Mutating a minibinder against a putative pterin-4-alpha-carbinolamine dehydratase

A tryptophan on an accessible beta strand marked the binding site on the target, a putative pterin-4-alpha-carbinolamine dehydratase from Actinomycetes. All structures and effects of mutation described here were inferred from computer predictions, and none was measured.

Target sequence: MRREVPGAAGGARLGDMSADADNARPDADDRTRLTEEQIAEGLVDLPGWAFSEGSLTYTAVCETPQAAINLVAAIGQAANSQDHHPDLLWSYDEVTLDLRSHDVDGVTRRDLKLARSVSALSGEFDATPLGMD

Starting sequence of the 76-residue binder: QPRPRLLLTVERVSPADAERDYRRHFEVLGLTPGQEAALRAALAAWASSPHEMPSLRPVSDEEARGATELLRARRR

The predicted pose of the binder on its target:
Amino acid sequence: MRREVPGAAGGARLGDMSADADNARPDADDRTRLTEEQIAEGLVDLPGWAFSEGSLTYTAVCETPQAAINLVAAIGQAANSQDHHPDLLWSYDEVTLDLRSHDVDGVTRRDLKLARSVSALSGEFDATPLGMD
Amino acid sequence: QPRPRLLLTVERVSPADAERDYRRHFEVLGLTPGQEAALRAALAAWASSPHEMPSLRPVSDEEARGATELLRARRR
Repeated sequence: MRREVPGAAGGARLGDMSADADNARPDADDRTRLTEEQIAEGLVDLPGWAFSEGSLTYTAVCETPQAAINLVAAIGQAANSQDHHPDLLWSYDEVTLDLRSHDVDGVTRRDLKLARSVSALSGEFDATPLGMD
Repeated sequence: QPRPRLLLTVERVSPADAERDYRRHFEVLGLTPGQEAALRAALAAWASSPHEMPSLRPVSDEEARGATELLRARRR
């Protein structure tokens, strides 16, 4: 079932992970190149993510190399579900991501959506964002 | 001692080329059987088409120190 929270009012039918209904809307909104202000707003609750030179970047530090590989697998599933893929570097217990939308040469809401999924997955695997205390 | 480092990109290769390259890289990096199985499952999940697999290559310690710059260089 696609319902996550019964009783939510208005357009609150969507779950935090709206993978089942993505791209059913016109493409102008979620594929539009965002301004730096819009990106900063989207990153407020995504600690460890940064915007620089047209892309979003993030490094997860995992407890073991095995945990890092498992995180890579989970990210791949999320990327396929959203039909949006990052470039990724796996370095022992670290996973570094670079997200951008080639069609607008910048960052879109699709990039922020995948970033949010990656942050959630990092937490599930007890990974810590690089540069966090 | 050297640590395993692999760059996974949006570039795609044929399944035959992928299997040949993956096997070579995993052996050089000394992955355990469990790590290899998990990574193969991950790469299969990253495949967006049955005819295309993700490109994978080893990365040196020096390249990895500039991970963000390395990843950005891929976009040209």

In the starting model, the binder's first strand paired with the target's sheet, L6 and L8 making backbone hydrogen bonds to target W90 and L88. Its second helix lay against the target helix running through I69 and N80, and its fourth helix crossed the sheet near target T96. Every mutation was made in the binder, and each variant was compared with its parent, the best design up to that point.

L31G+A47W changed two loop residues: L31 had no steady target contact, and A47 grazed target N80. Put simply, the pair was predicted to make the binder stick far less tightly. No reliable bound structure emerged, so contacts could not explain the loss. Glycine may have loosened the fold, or tryptophan may have been too bulky.

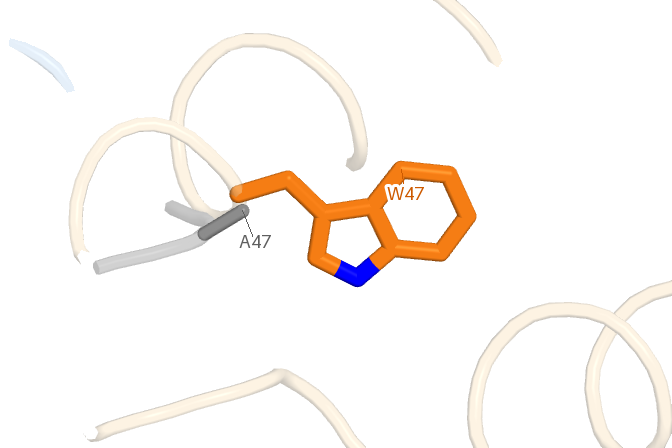
A47W is shown with the old side chain gray and the new one orange; target residues, blue in other close-ups, are too distant to appear. Each close-up shows one of several predicted models, with close polar atoms joined by dashes; some don't hold up in repeat predictions, and the text doesn't count them.

In P4R+W46V, loop residue P4 had only brushed target W90, whereas W46, on the second helix, had rested against target I75, G76, P86 and L88 and hydrogen-bonded to the V72 backbone. Predicted binding deteriorated sharply, and the binder could not be placed with confidence. Valine lacks tryptophan's broad ring and NH donor, a plausible cause, although P4R may have contributed.

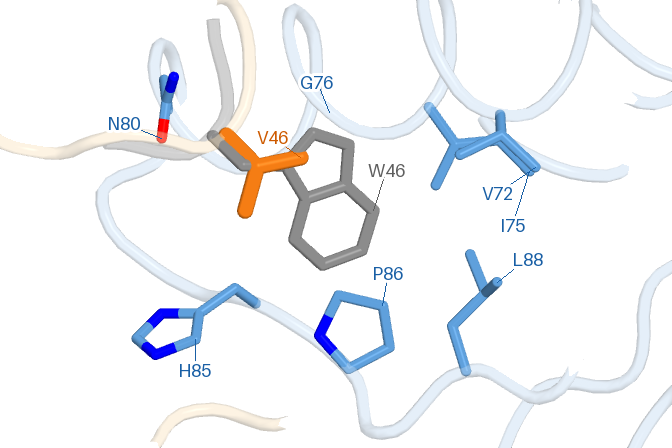
W46V is shown with target V72, I75, G76, P86 and L88.

P4M+G34N replaced the same proline and a second-helix glycine that lightly touched target Q66. The prediction classed the pair as affinity-neutral. M4 lay against target W90 and made a backbone hydrogen bond to Y92, while binder L70 reached target L89. These additions brought no clear benefit, and the parent was retained.

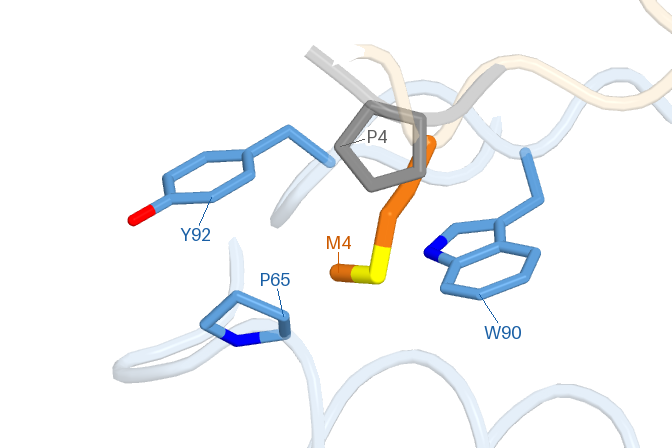
P4M is shown with target P65, W90 and Y92.

R12Y+A47L altered two marginal contacts, from first-strand R12 to target H85 and from A47 to target N80. It amounted to a downgrade in predicted binding. The bound arrangement was too uncertain to interpret, although a larger residue at position 47 had again accompanied a loss.

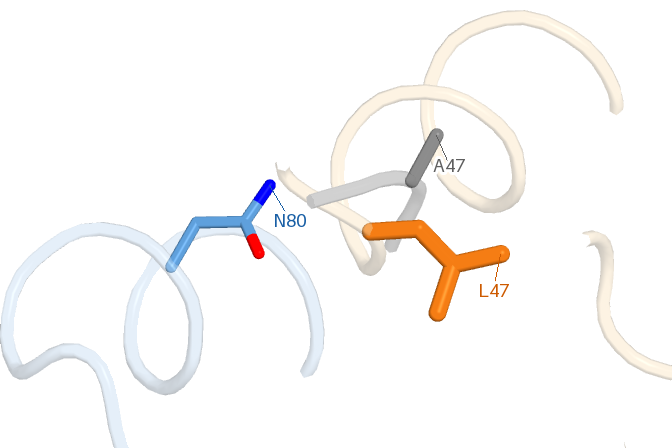
A47L is shown beside target N80.

A45H+R74N+R75K involved two helices. A45 had a backbone hydrogen bond to target N80, R74 skimmed target D87, and R75 lay against the like-charged target R100. In short, the variant was expected to stick about as before. H45 kept the bond and added contacts with target A73, G76 and Q77, N74 lost touch, and K75 remained beside R100, still positive. Gains and losses may have cancelled.

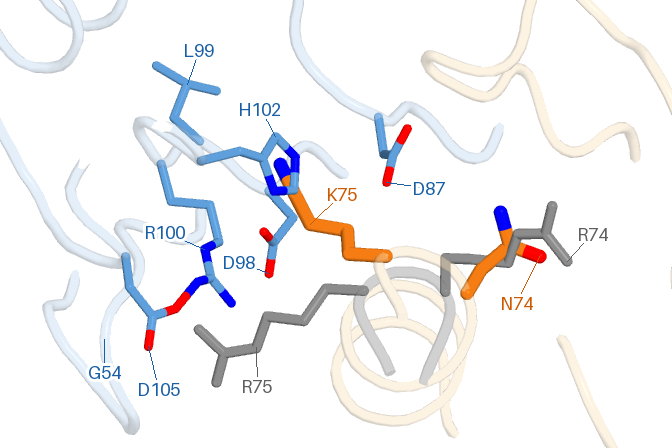
R74N and R75K are shown with target residues including D87, D98 and R100.

In L8I+A37R+A38G, L8 had paired with and leaned against target L88. On the second helix, A37 had no steady contact, and A38 grazed target Q66, I69 and N70. Predicted binding improved, and this variant became the parent. I8 kept both interactions, while R37 and G38 added none. Binder T9 and L70 gained contacts with target D87 and L89, respectively, as L7 left target L89 and W46 left target I75. Beta-branched isoleucine suits strands and may have steadied the pairing, but its effect was not isolated.

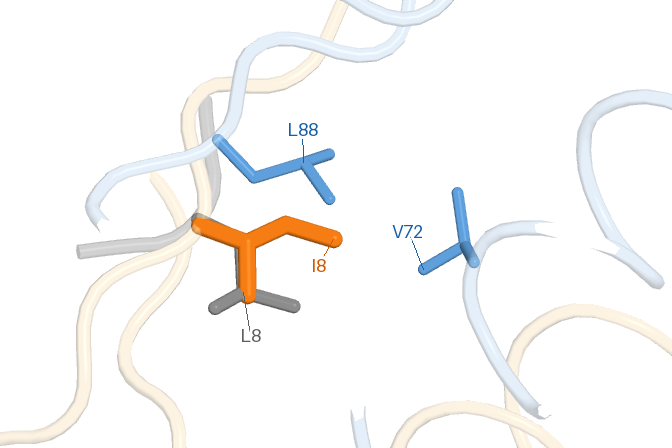
L8I is shown with target V72 and L88.

P4D+R5M changed the entry to the first strand. In the new parent, P4 touched target W90 and shared a backbone hydrogen bond with Y92, and R5 hydrogen-bonded to target S91. The pair was computed to be affinity-reducing. D4 kept the backbone bond but left W90, and M5 touched S91 without bonding. These losses may have outweighed gains elsewhere, including a salt bridge from binder R72 to target E53.

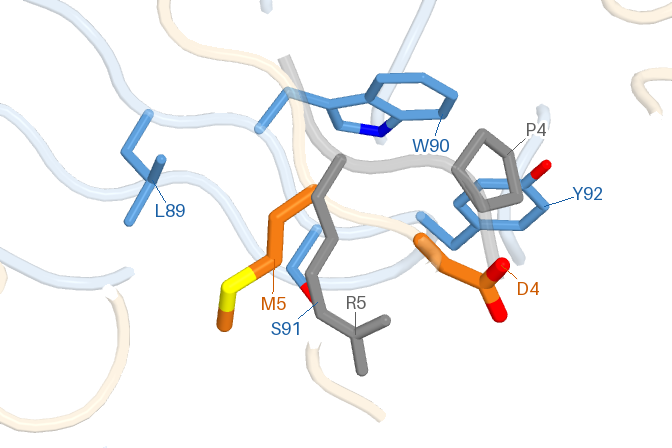
P4D and R5M are shown with target L89, W90, S91 and Y92.

I8L+T9A+A45S restored the leucine opposite target L88, shortened the threonine touching target D87, and added a hydroxyl where A45 met target A73 and N80. The model made this a large downgrade to binding. L8 and S45 kept their predecessors' contacts, but A9 lost D87. Replacing two beta-branched residues may have weakened the strand, though serine could also have unsettled the helix.

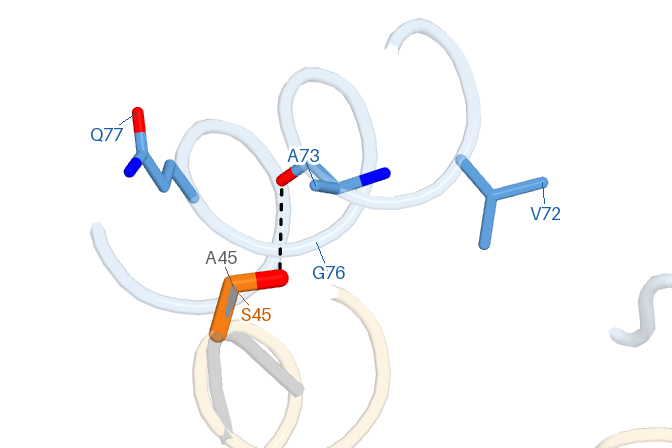
A45S is shown with target V72, A73, G76 and Q77.

I8Y+A64S placed an aromatic ring opposite target L88 and replaced a third-helix alanine that brushed target L89 and S91. Put simply, the binder was predicted to hold on much less tightly. Y8 kept the strand pairing and reached target V72, but S64 had no steady contact and binder T9 lost target D87. The ring may have shifted the strand, so touching more of the target need not have meant fitting better.

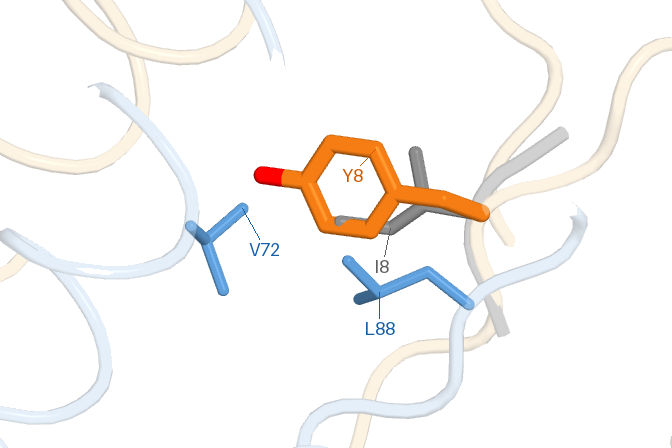
I8Y is shown with target V72 and L88.

In S48D+L71F, loop residue S48 had grazed target N80 and H85, while L71, on the fourth helix, had nestled among target D87, L88, T96, L97 and D98. Modelled binding remained comparable, and the parent stayed. D48 touched target H85 but approached the like-charged D83, and F71 kept only T96 and D98. A new contact between binder L31 and target W90 may have compensated.

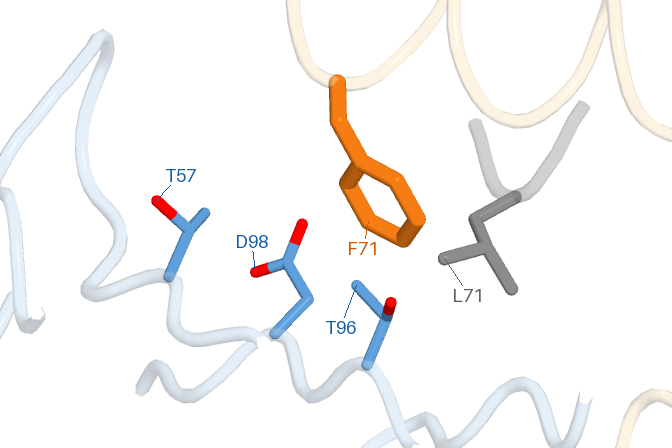
L71F is shown with target T57, T96 and D98, with the old binder laid onto the new pose.

Y22H+E52R changed residues in the first helix and second strand, neither in steady contact with the target. The prediction marked the pair as affinity-enhancing, and both mutations were carried forward. H22 stayed off the interface, but R52 formed a salt bridge with target D83. Binder L31, L39 and A45 also gained contacts with target W90, I69 and Q77, respectively, while I8 kept only its backbone bond. Turning a negative charge positive near an aspartate was the likelier explanation, though Y22H may have acted through the fold.

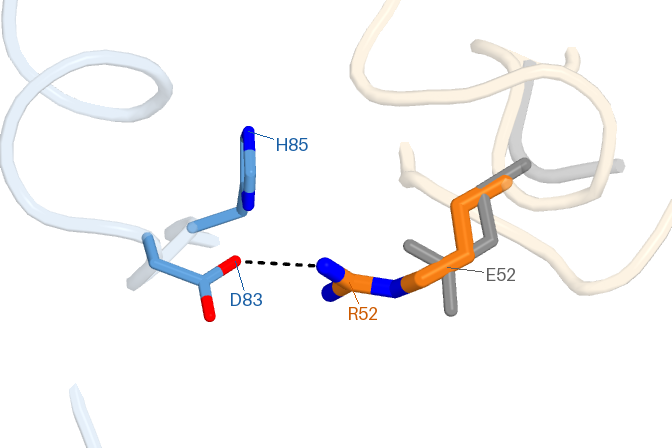
E52R is shown with target D83 and H85.

In V59T+L71Y+R76T, loop residue V59 had touched target L89, L71 had contacted target D87, L89 and T96 through D98, and terminal R76 had no steady partner. The result was a predicted downgrade to binding. T59 lost its contact, Y71 lost T96 and L97, and binder A67 also left T96. More polar side chains may have sat less well on this face of the sheet.

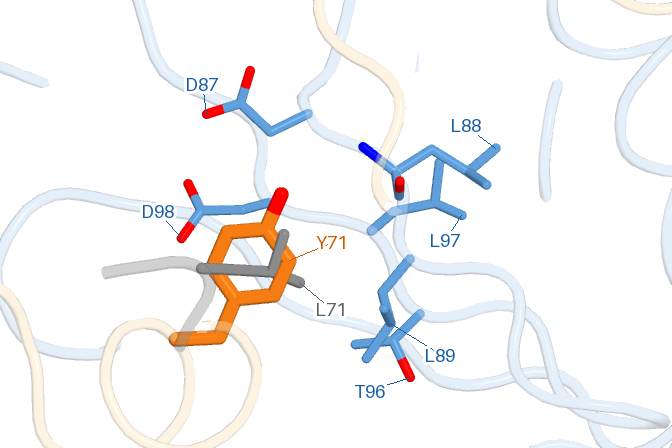
L71Y is shown with target D87, L88, L89, T96, L97 and D98.

I8L+A45S+A47P changed three residues with backbone hydrogen bonds, I8 to target L88 and both alanines to target N80. In plain terms, the variant was expected to stick far less tightly. L8 stayed paired, but both N80 bonds disappeared as S45 and P47 settled against target G76 and H85. Proline, rigid and lacking a backbone NH, may have distorted the loop. However, I8L+A45S had already accompanied a large loss without it.

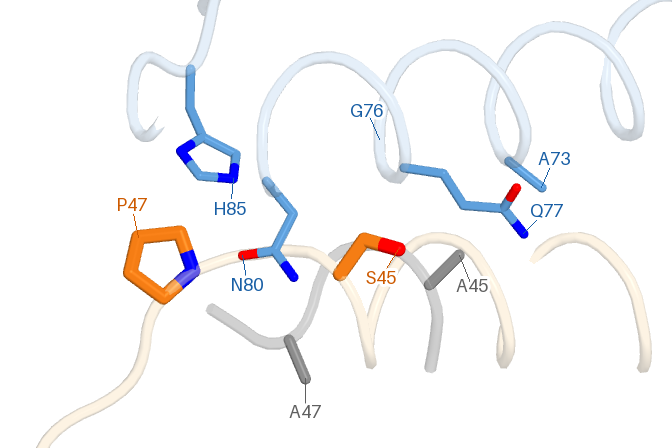
A45S and A47P are shown with target A73, G76, Q77, N80 and H85.

Q35L+W46Q altered the second helix, where Q35 touched target I69 and W46 sat among target V72, G76, P86 and L88, bonded to the V72 backbone. Computed binding deteriorated greatly. L35 found target P65, Q66 and W90, but Q46 retained only G76. Although glutamine can donate a hydrogen bond, it made none to the target, suggesting that the ring's shape and bulk mattered.

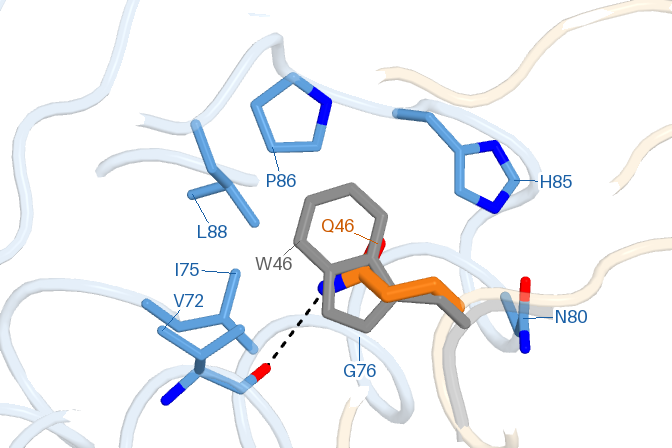
W46Q is shown with target V72, G76, P86 and L88.

W46L+L71A shrank both that tryptophan and the leucine lying across target D87, L89 and T96 through D98. The pair was predicted to be strongly affinity-reducing. L46 kept target G76 and L88 but lost V72 and P86, and A71 merely grazed target T59. Both mutations probably left less surface buried, and their effects could not be separated.

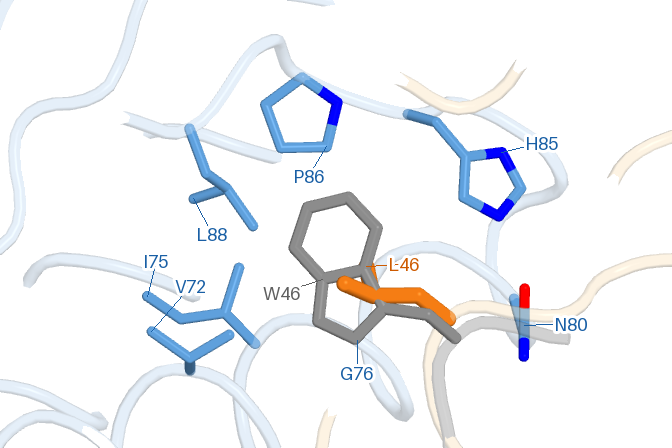
W46L is shown with target V72, G76, P86 and L88.

T9V+S55V replaced two hydroxyl-bearing strand residues: T9 touched target D87, and binder S55 had no steady contact. This proved an upgrade to predicted binding, and the variant became the parent. V9 still touched D87, and V55 stayed off the interface. Binder L7 regained target L89, while A45 and L71 lost target Q77 and D87, respectively. The contacts explained little; valine's preference for strands may have stabilized the binder's own sheet.

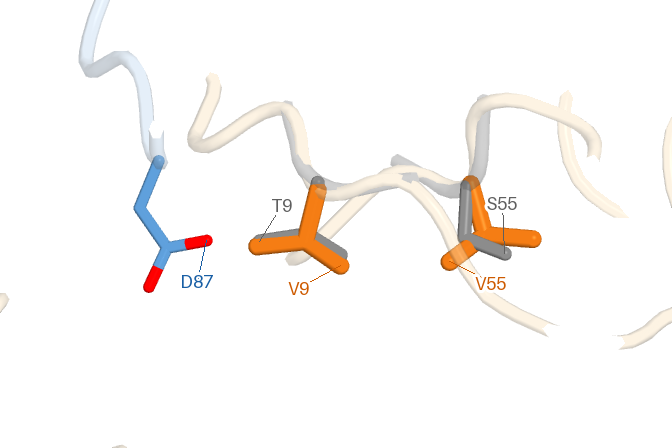
T9V and S55V are shown with target D87.

A16E+L71I changed a first-helix alanine with no steady target contact and the leucine now resting on target T96, L97 and D98. Put simply, the binder was predicted to stick much as before, and the parent was kept. E16 made no steady contact, while I71 touched target D87 and D98. Like the phenylalanine variant, this suggested that position 71 accepted several large nonpolar shapes.

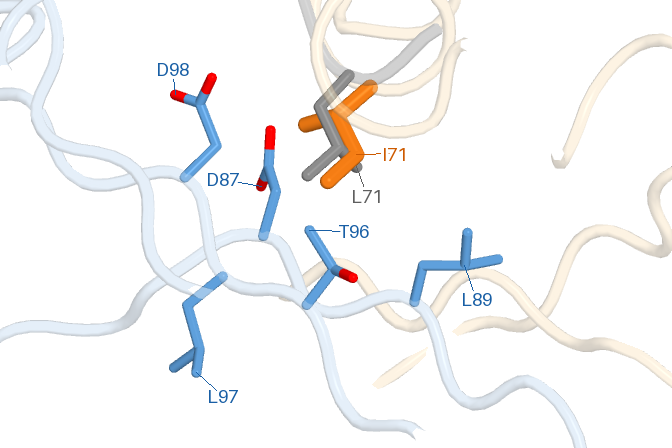
L71I is shown with target D87, L89, T96, L97 and D98.

The best design overall carried L8I+T9V+Y22H+A37R+A38G+E52R+S55V. Its interface was modelled with confidence, and its predicted binding was far better than that of the starting design.

Final sequence: QPRPRLLIVVERVSPADAERDHRRHFEVLGLTPGQERGLRAALAAWASSPHRMPVLRPVSDEEARGATELLRARRR

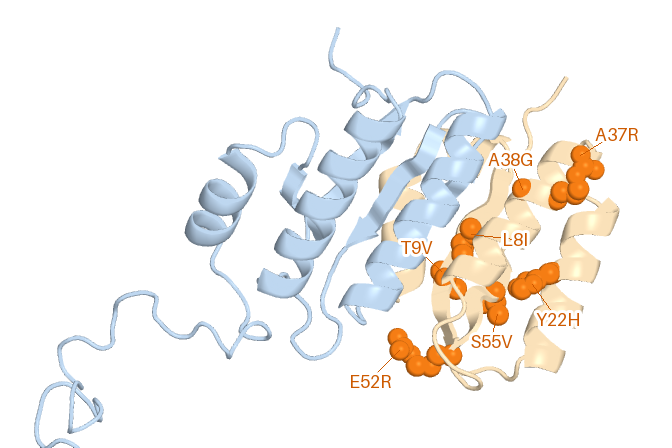
The final complex is shown with the target pale blue, the binder pale orange and the side chains that differ from the start as orange spheres.

Against this target, the predictions favored backbone pairing from binder positions 4, 6 and 8 to target Y92, W90 and L88, with nonpolar, beta-branched side chains at 8 and 9. They favored tryptophan at 46, bridging the target's helix and sheet and bonding to the V72 backbone, and a positive charge at 52 facing target D83. Alanines at 45 and 47 preserved backbone bonds to target N80, with histidine tolerated at 45. At 71, leucine, isoleucine or phenylalanine suited the surface around target D98.

The predictions disfavored variants that shrank W46, enlarged A47, put serine at 45, leucine or tyrosine at 8, or alanine or tyrosine at 71, or gave up the contacts of P4 and R5 with target W90 and S91. Because every variant combined mutations, each of these preferences remained an inference.